# Reading a lysine-rich site: sixteen variants of an antibody Fv

One histidine stands among several lysines on the patch that this antibody Fv is modelled to cover. The target is a YokE-like PH domain-containing protein from Alkalihalobacillus trypoxylicola. Every structure and outcome below is computed, and no experiment stands behind any of them.

Target: MLPIVKQKCVEIRQEIHWTEKRIIESSFHIILDKKQLLIKDEKIPISKILDISYRIDQKQSSIGYLYLHTIHGVRTFHIREDPTYFIEIFKKIRSETEQYG

Starting binder, heavy chain then light chain: VH: QVQLVESGPGLVQPSQSLSITCTVSGFSLTEYDVHWVRQSPGKGLEWLGVIFSEGLTFYNAAFISRLSITKDNSKSQVFFKMNSLQPNDTAVYYCDRENNEAHALDYWGQGTLVTVSA VL: DVLMTQSPLSLPVSLGDQASISCRSSQTDLKSVLLLLLEWYLQKPGQSPKLLIYKGSNRFYGVPDRFSGSGSGTDFTLKISRVEAEDLGVYYCFQSPVSQSTFGGGTKLEIK

Predicted structure:
């Protein structure tokens, strides 16, 4: 399985070490192929994804949000990179696969 | 300034393994994905695989059984290993950076020629 | 497998000519996506390939505006409005396809 498109997401956590607060950031990609979205070890069929939306937070050093609207609820991811290309590809793939829904 | 440099063995005997090291500078492997591409007279340019900034890998289906891509972020090195080489694996091997906005290969190494003896 | 077929294989031109290079995908589904996954590269003699066009029609930084990419469905075109000597070399299309990333076979732009 090869990715069609990917979106980089960030994970931000605080650790308290003695008297110091540290901000730890790591990243991963959510990955779309023609059947499903891969989130680390989790696979979500495109048929279960209703929409993908986002909000860019200009006031917080380019940390934004990506919202995955599934039939089971909304999943939220932090993003630093513009997701509009990823969302455009998702919508086109979903539109072409809706032939039997 | 962004640079990628491939270092390989030059000559490989049939059925042996190929190891190439890509040393990068001017960017962090924790922020960019790196691809491998080869170029041969008979098959032109062939995409081989990618390692993402977080370490996840994807491979061309024709190579997945014999190819492994790894990296060491602290050394700024990406490692390419391919097993069971045959003469038709003779090619120039490139490592390439993916631009985060274009999603395309914006910097290529100079390439390293690998010859598999007949 | 998806194949990317380029034509012509060789394109002899005079400097100042308009040039047009075609690339076709054998992909049979998700055709509305394919242009957004298409890239063009130029390899000049003795050099590594260089990115020209990404996402079908966007010029990468430093690429002159005489280059333009377009397409629809499975058919893609790179046009050069006025060929200069620095444009000579081999042009490759590349698609991060729905099933596999694939380069075209190349088109050599050369002087008549």
């Amino acid at each position: 399985m090869l990715p069609i498109v990917k979106q980089k997401c960030v994970e931000i956590r605080q650790e308290i070490h003695w008297t110091e607060k540290r901000i730890i950031e790591s990243s991963f990609h959510i990955i779309l192929d023609k059947k499903q979205l891969l989130i680390k070890d989790e696979k979500i069929p495109i048929s279960k994804i209703l929409d993908i939306s986002y909000r860019i937070d200009q006031k917080q050093s380019s940390i934004g949000y990506l919202y995955l609207h599934t039939i089971h609820g909304v999943r939220t991811f932090h993003i630093r990179e513009d997701p509009t290309y990823f969302i455009e590809i998702f919508k086109k793939i979903r539109s072409e696969t809706e032939q039997y829904g | 300034q962004v640079q990628l440099v491939e270092s390989g063995p030059g000559l490989v005997q049939p059925s042996q393994s190929l190891s190439i090291t890509c040393t990068v500078s001017g960017f962090s492997l924790t922020e960019y994905d790196v691809h491998w591409v080869r170029q041969s007279p008979g098959k032109g340019l062939e995409w081989l695989g990618v390692i993402f900034s977080e370490g996840l890998t994807f491979y061309n289906a024709a190579f997945i059984s014999r190819l492994s891509i790894t990296k060491d972020n602290s050394k700024s090195q990406v490692f390419f290993k391919m097993n069971s080489l045959q003469p038709n694996d003779t090619a120039v091997y490139y490592c390439d950076r993916e631009n985060n906005e274009a999603h395309a290969l914006d910097y290529w190494g100079q390439g390293t020629l690998v010859t598999v003896s007949a | 497998d998806v194949l990317m077929t380029q034509s012509p294989l060789s394109l002899p031109v005079s400097l100042g000519d308009q040039a047009s290079i075609s690339c076709r995908s054998s992909q049979t589904d998700l055709k509305s996506v394919l242009l957004l996954l298409l890239e063009w590269y130029l390899q000049k003699p003795g050099q590594s390939p260089k990115l020209l066009i990404y996402k079908g029609s966007n010029r990468f930084y430093g690429v002159p505006d005489r280059f333009s990419g377009s397409g629809s469905g499975t058919d893609f075109t790179l046009k050069i409005s006025r060929v200069e000597a620095e444009d000579l070399g081999v042009y490759y299309c590349f698609q991060s396809p729905v099933s596999q990333s694939t380069f075209g076979g190349g088109t050599k732009l050369e002087i008549k």

HC and LC mark the binder's residues; the others are the target's. The histidine is H29, on a strand beside K6 and K8. In the starting model, HC E54 hydrogen-bonds to its side chain and backbone, while HC F52 packs against it. HC D33 and HC E98 form salt bridges with K6, and LC D29 forms one with K34. The light chain also covers the helix from Y85 to E96. This start is the first parent; a variant replaces it only if it is predicted to do better.

## 1. HC F58 and LC V98

What happens with the swaps HC F58→V, in CDR-H2, and LC V98→A, in CDR-L3?

Prediction: The pair is predicted to diminish binding, so the parent stays. F58 packs on P3 and I31, but V58 reaches only P3. V98 packs on I4, and A98 makes only slight contact there. Both new side chains are smaller, which probably costs nonpolar contact; the two effects aren't separated.

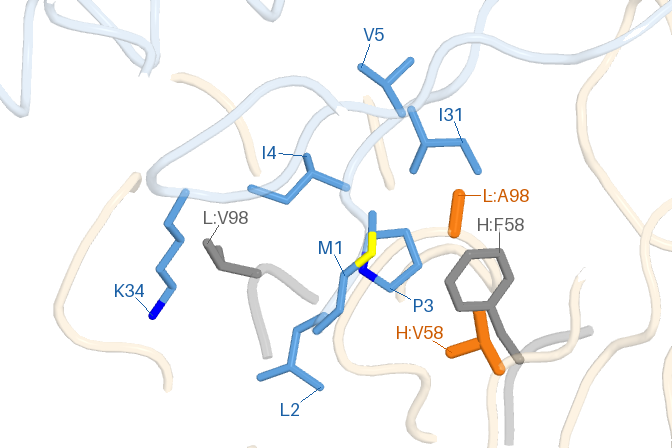
Gray old side chains and orange new ones show HC F58→V and LC V98→A near the target's P3, I4 and I31, in blue. Throughout, dashed lines are the polar contacts of just the one model drawn; the text follows the consensus of the predictions, so the two can differ.

## 2. HC E54 and LC D29

How does the parent take HC E54→D, in CDR-H2, with LC D29→G, in CDR-L1?

Prediction: This variant is predicted to destabilize the complex, and neither swap is kept. D54 holds both hydrogen bonds to H29 and still packs on F28, though no longer on H29. G29 loses the salt bridge with K34. The missing charge at LC 29 is a likely contributor, but the pair can't settle it.

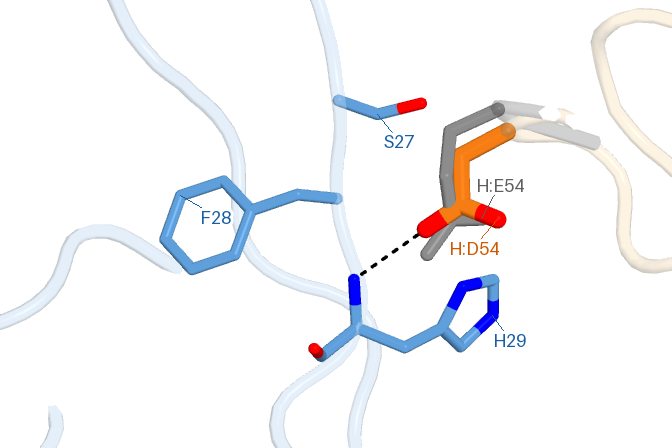
HC E54→D beside the target's S27, F28 and H29.

## 3. HC F52 and HC E54

Both swaps now fall in CDR-H2: HC F52→T and HC E54→R. What follows?

Prediction: Binding is predicted to diminish sharply, and the parent is unchanged. F52 packs on K6, H29 and I31, and E54 bonds to H29; the variant's model is too uncertain to show what replaces these contacts. Arginine reverses the charge of E54 close to lysines, a plausible source of trouble.

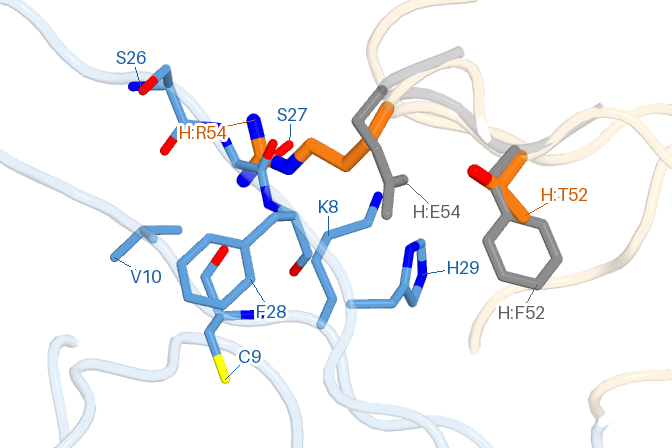
HC F52→T and HC E54→R, laid onto the earlier design's pose, near the target's K8, F28 and H29.

## 4. HC S53 and LC S32

What do longer side chains do in HC S53→R, in CDR-H2, and LC S32→Q, in CDR-L1?

Prediction: The variant is predicted to destabilize the complex by a wide margin; the parent remains. S53 makes only light contact with K8, S27 and H29. R53 gains a salt bridge with E81 but sits near K8, which is also positive. Q32 packs on K92 and loses the serine's hydrogen bonds to E96. Repulsion at K8 may outweigh the new salt bridge.

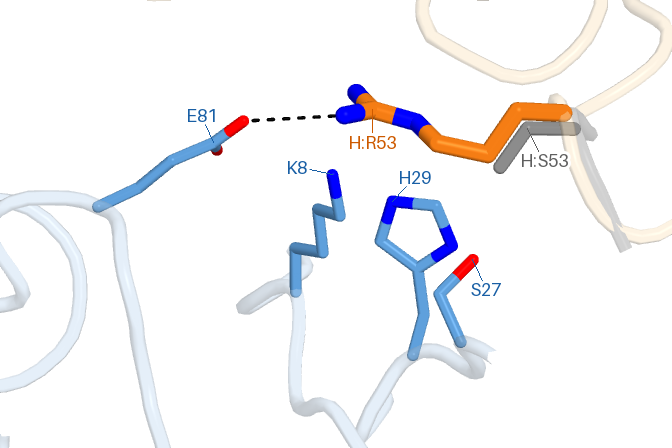
HC S53→R near the target's K8, S27, H29 and E81.

## 5. LC D29 and LC L37

Two CDR-L1 swaps come together, LC D29→S and LC L37→W. Better or worse?

Prediction: Worse: the pair is predicted to diminish binding, and the parent carries on. S29 replaces the salt bridge to K34 with a hydrogen bond. W37 keeps the leucine's packing on I4 and adds I89, while neighboring LC L36 loses I89. The lost charge pairing may matter more than the added tryptophan contact.

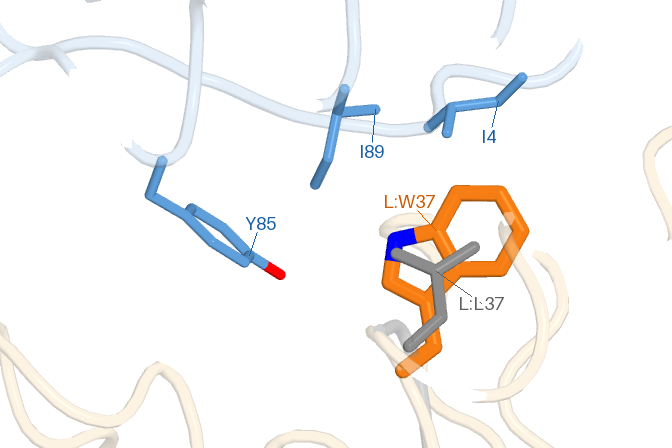
LC L37→W near the target's I4, Y85 and I89.

## 6. HC E54, HC E98, HC H103 and LC V98

What if four contact positions change at once: HC E54→N in CDR-H2, HC E98→V and HC H103→W in CDR-H3, and LC V98→W in CDR-L3?

Prediction: The complex is predicted to be strongly destabilized, and all four swaps are dropped. In the parent, E54 bonds to H29, E98 pairs with K6, H103 packs on Y85 and V98 packs on I4. No new contact can be trusted. Two negative charges disappear from a positive site, a likely part of the loss.

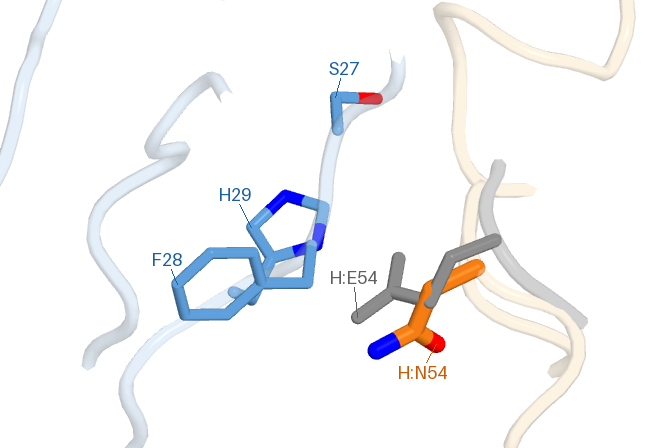
HC E54→N, laid onto the earlier design's pose, near the target's S27, F28 and H29.

## 7. HC S53, HC E98, LC S96 and LC P97

Here the swaps are HC S53→E, HC E98→S, LC S96→T and LC P97→R. Where does the balance fall?

Prediction: The variant is predicted to diminish binding, so the parent holds its place. E53 packs on and hydrogen-bonds to H29, but HC E54 loses its bond to the H29 backbone. S98 no longer reaches K6. In CDR-L3, R97 bonds to the backbone of L2 and packs on I4; residue 96 makes no steady contact before or after. Losing the E98–K6 charge pair is one plausible cost.

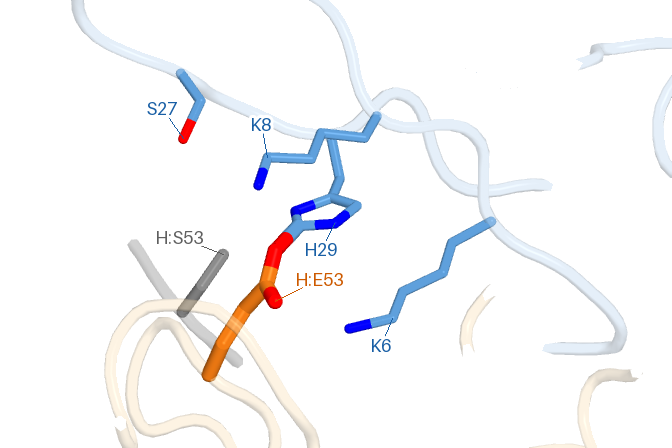
HC S53→E near the target's K6, K8, S27 and H29.

## 8. LC S96 and LC P97

What do two CDR-L3 swaps, LC S96→A and LC P97→R, do together?

Prediction: They are predicted to boost binding, and both are carried forward in a new parent. P97 only grazes P3 and I4, whereas R97 hydrogen-bonds to the L2 backbone and packs on I4. LC V98 also gains packing on P3 and V5 and a backbone bond with I4. A96 touches nothing steadily, so the gain probably comes mostly from R97's added polar reach, though the pair doesn't prove it.

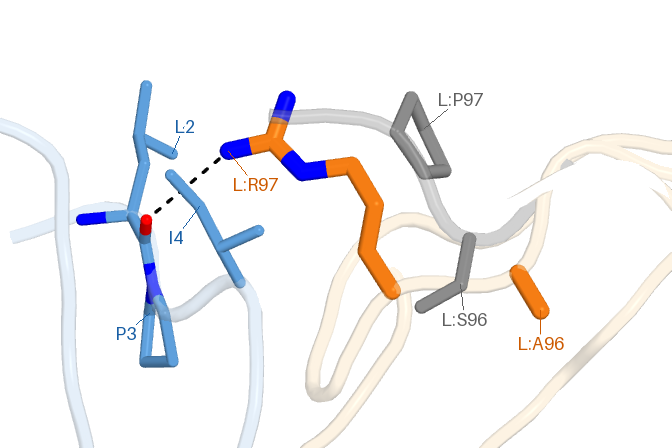
LC S96→A and LC P97→R, with the old binder laid onto the new pose, near the target's L2, P3 and I4.

## 9. HC Y32, HC L56, LC L30 and LC S32

Against the new parent, what do HC Y32→G in CDR-H1, HC L56→N in CDR-H2, and LC L30→Y and LC S32→G in CDR-L1 do?

Prediction: The four are predicted to destabilize the complex, and none is kept. The heavy-chain positions touch the target only lightly before and after. Y30 gains a hydrogen bond to K34 but gives up I93 and the backbone bond to E96. G32 drops the serine's bonds to E96, and LC D29 loses its salt bridge with K34. Glycine has no side chain to offer E96, which may contribute.

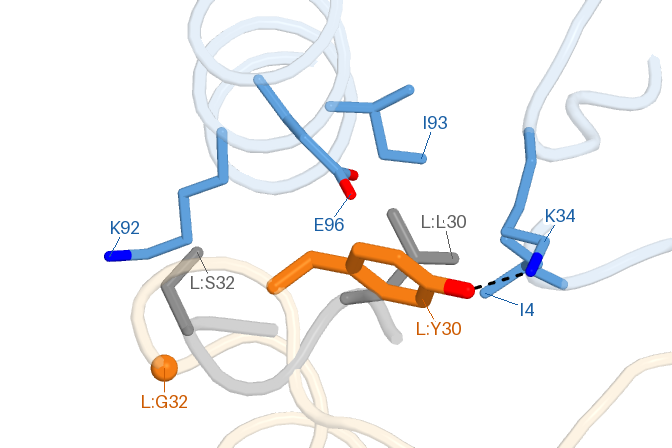
LC L30→Y and LC S32→G near the target's K34, K92, I93 and E96.

## 10. HC F52 and LC R97

Can other aromatics serve at these positions, with HC F52→W and LC R97→Y?

Prediction: Binding is predicted to diminish greatly, and the parent stays. W52 still packs on K6, H29 and I31, just as F52 does. Y97 packs on L2 and I4 but loses arginine's bond to the L2 backbone. Elsewhere, HC F58 loses P3 and I31. The bulkier tryptophan may disturb its surroundings, yet the contacts don't fully explain so large a drop.

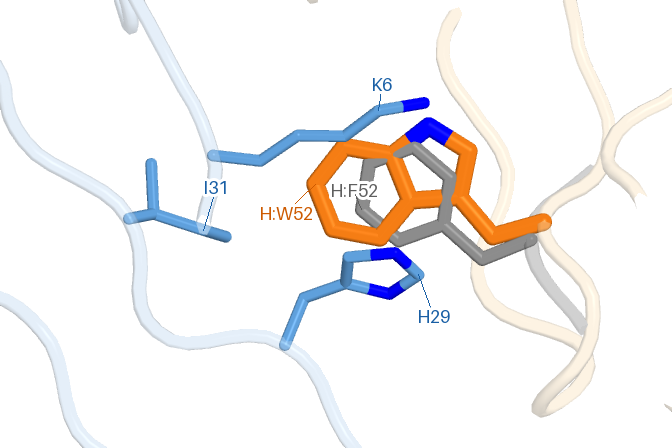
HC F52→W near the target's K6, H29 and I31.

## 11. HC F52, HC S53, HC N100 and LC S32

What comes of HC F52→D, HC S53→H, HC N100→V and LC S32→R?

Prediction: A large destabilization of the complex is predicted, leaving the parent in place. F52 packs on K6, H29 and I31, N100 in CDR-H3 packs on E81, and LC S32 bonds to E96. The new contacts are too uncertain to read. Replacing nonpolar F52 with a charged residue plausibly hurts, but four swaps share the result.

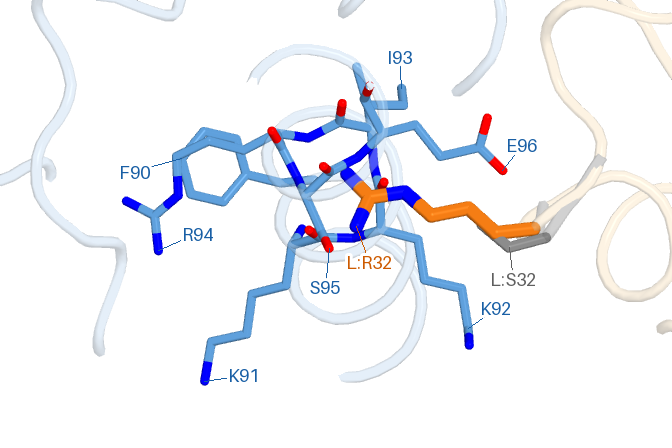
LC S32→R, laid onto the earlier design's pose, near the target's K92, I93 and E96.

## 12. LC S32 and LC S99

Do two light-chain serines matter? The swaps are LC S32→I, in CDR-L1, and LC S99→A, in CDR-L3.

Prediction: The variant is predicted to diminish binding, and the parent keeps both serines. I32 packs on K92 but loses the hydrogen bonds to E96, and LC K31 loses its backbone bond there too. A99 gains packing on P3. Nonpolar isoleucine can't replace serine's polar side chain, probably the larger problem.

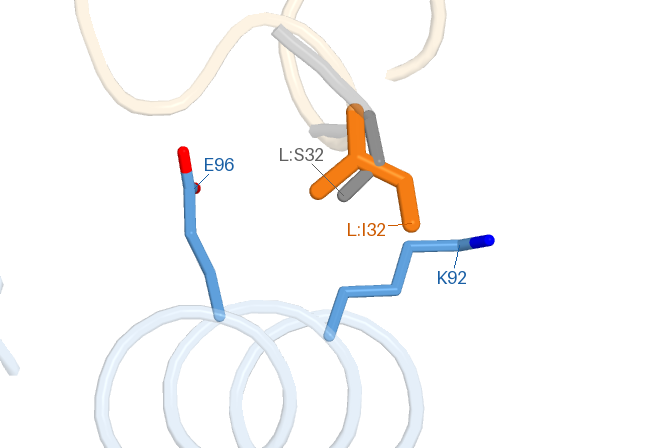
LC S32→I near the target's K92 and E96.

## 13. HC F52 and HC E54

What if these CDR-H2 neighbors become HC F52→Y and HC E54→N?

Prediction: The pair is predicted to destabilize the complex severely; the parent is retained. F52's packing and E54's bonds to H29 have no dependable replacement in the model. Asparagine is polar but uncharged, so the lost negative charge is a reasonable suspect, with tyrosine's share unknown.

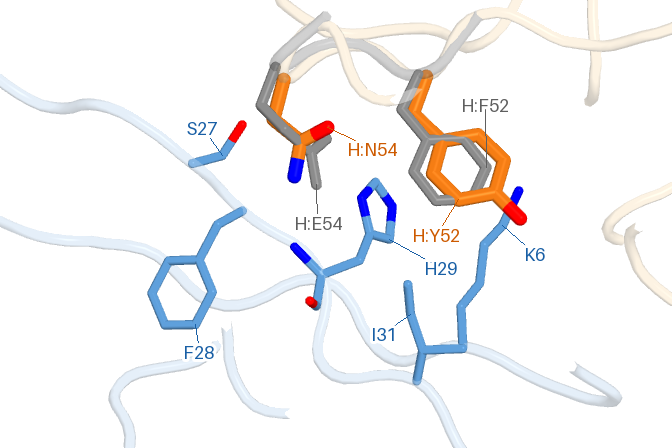
HC F52→Y and HC E54→N, laid onto the earlier design's pose, near the target's K6, F28, H29 and I31.

## 14. HC E54, HC F58, LC L36 and LC K55

How does the parent respond to HC E54→V, HC F58→M, LC L36→N and LC K55→Y?

Prediction: Binding is predicted to diminish heavily, and no swap survives. The parent uses E54 at H29, F58 at P3 and I31, L36 on E88, I89 and K92, and K55 on Y85. The variant's own contacts are unreliable. Valine can't supply E54's charge or hydrogen bonds, one likely fault among four changes.

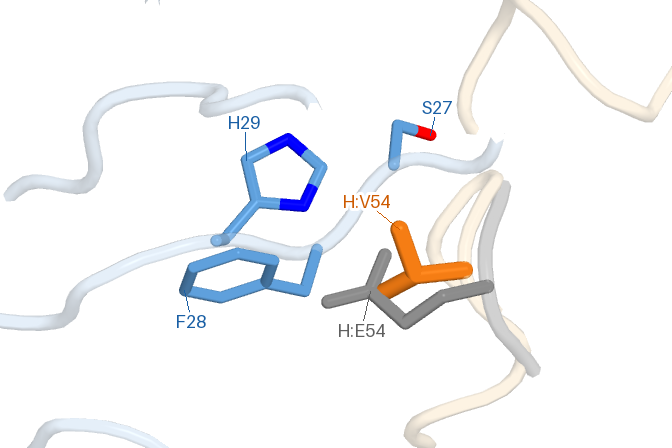
HC E54→V, laid onto the earlier design's pose, near the target's S27, F28 and H29.

## 15. HC E54 and LC L36

What do HC E54→W and LC L36→S do, one in CDR-H2 and one in CDR-L1?

Prediction: They are predicted to destabilize the complex by a large measure, and the parent stands. E54's bonds to H29 and L36's packing on the helix both lack a trustworthy successor. Tryptophan brings bulk without negative charge, and serine is smaller and more polar than leucine; either could contribute.

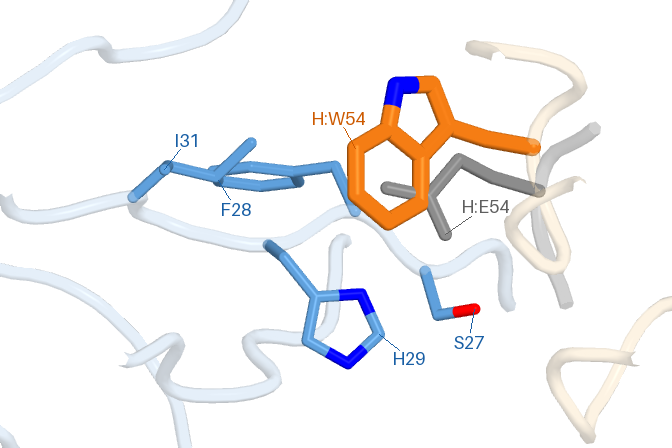
HC E54→W near the target's S27, F28, H29 and I31.

## 16. HC F52, HC E54, HC E101 and HC A102

Last come HC F52→L and HC E54→D in CDR-H2, with HC E101→K and HC A102→L in CDR-H3. What is the result?

Prediction: The four are predicted to boost binding, and all are carried forward. L52 keeps K6 and H29 but releases I31. D54 keeps every E54 contact, and HC S53 gains a hydrogen bond to K8. Residues 101 and 102 touch nothing steadily before or after. A smaller nonpolar residue beside a retained acid probably suits this strand, but the swaps aren't separated.

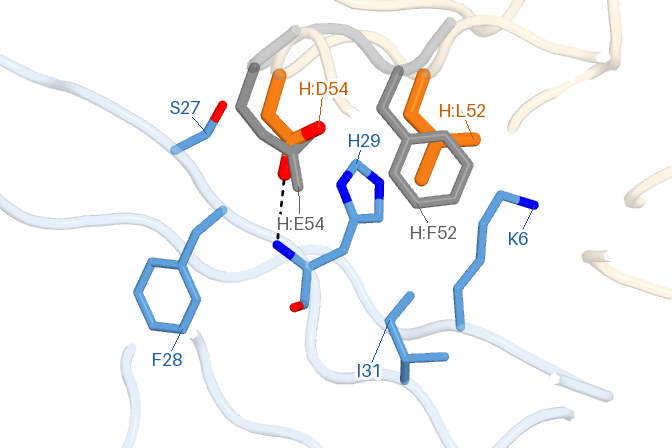
HC F52→L and HC E54→D near the target's K6, F28, H29 and I31.

## The final design

The overall best is this last variant, which also carries LC A96 and R97. It is predicted to bind far better than the start.

Final binder, heavy chain then light chain: VH: QVQLVESGPGLVQPSQSLSITCTVSGFSLTEYDVHWVRQSPGKGLEWLGVILSDGLTFYNAAFISRLSITKDNSKSQVFFKMNSLQPNDTAVYYCDRENNKLHALDYWGQGTLVTVSA VL: DVLMTQSPLSLPVSLGDQASISCRSSQTDLKSVLLLLLEWYLQKPGQSPKLLIYKGSNRFYGVPDRFSGSGSGTDFTLKISRVEAEDLGVYYCFQARVSQSTFGGGTKLEIK

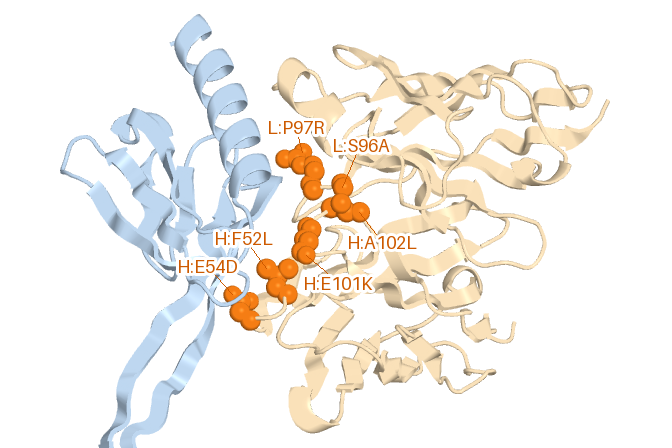
The whole final complex, with the target pale blue, the binder pale orange and the side chains that differ from the start as orange spheres.

## What this target wants from a binder

The predictions favor negative charge facing the lysines and H29. At HC 54, aspartate succeeds in the final design, while arginine, asparagine, valine and tryptophan all appear in strongly weakened variants. Aspartate also appears in one weaker pair, alongside the loss of LC D29. Keeping HC D33 and E98 for K6, and LC D29 for K34, is the cautious choice.

HC 52 favors a nonpolar side chain of moderate size: leucine is in the best design, while threonine, aspartate, tyrosine and tryptophan accompany large losses. HC 53 favors small, polar serine over arginine, glutamate or histidine. HC F58 is best left alone, since valine and methionine both come with losses.

On the light chain, leucine at 36 suits the helix, and serine at 32 suits E96 better than any of four replacements. Arginine at 97 looks useful by L2 and I4, with valine kept at 98. Avoid positive charge near K8, and avoid trading the acids for neutral residues. Most swaps were tested in company, so these are leanings, not isolated effects.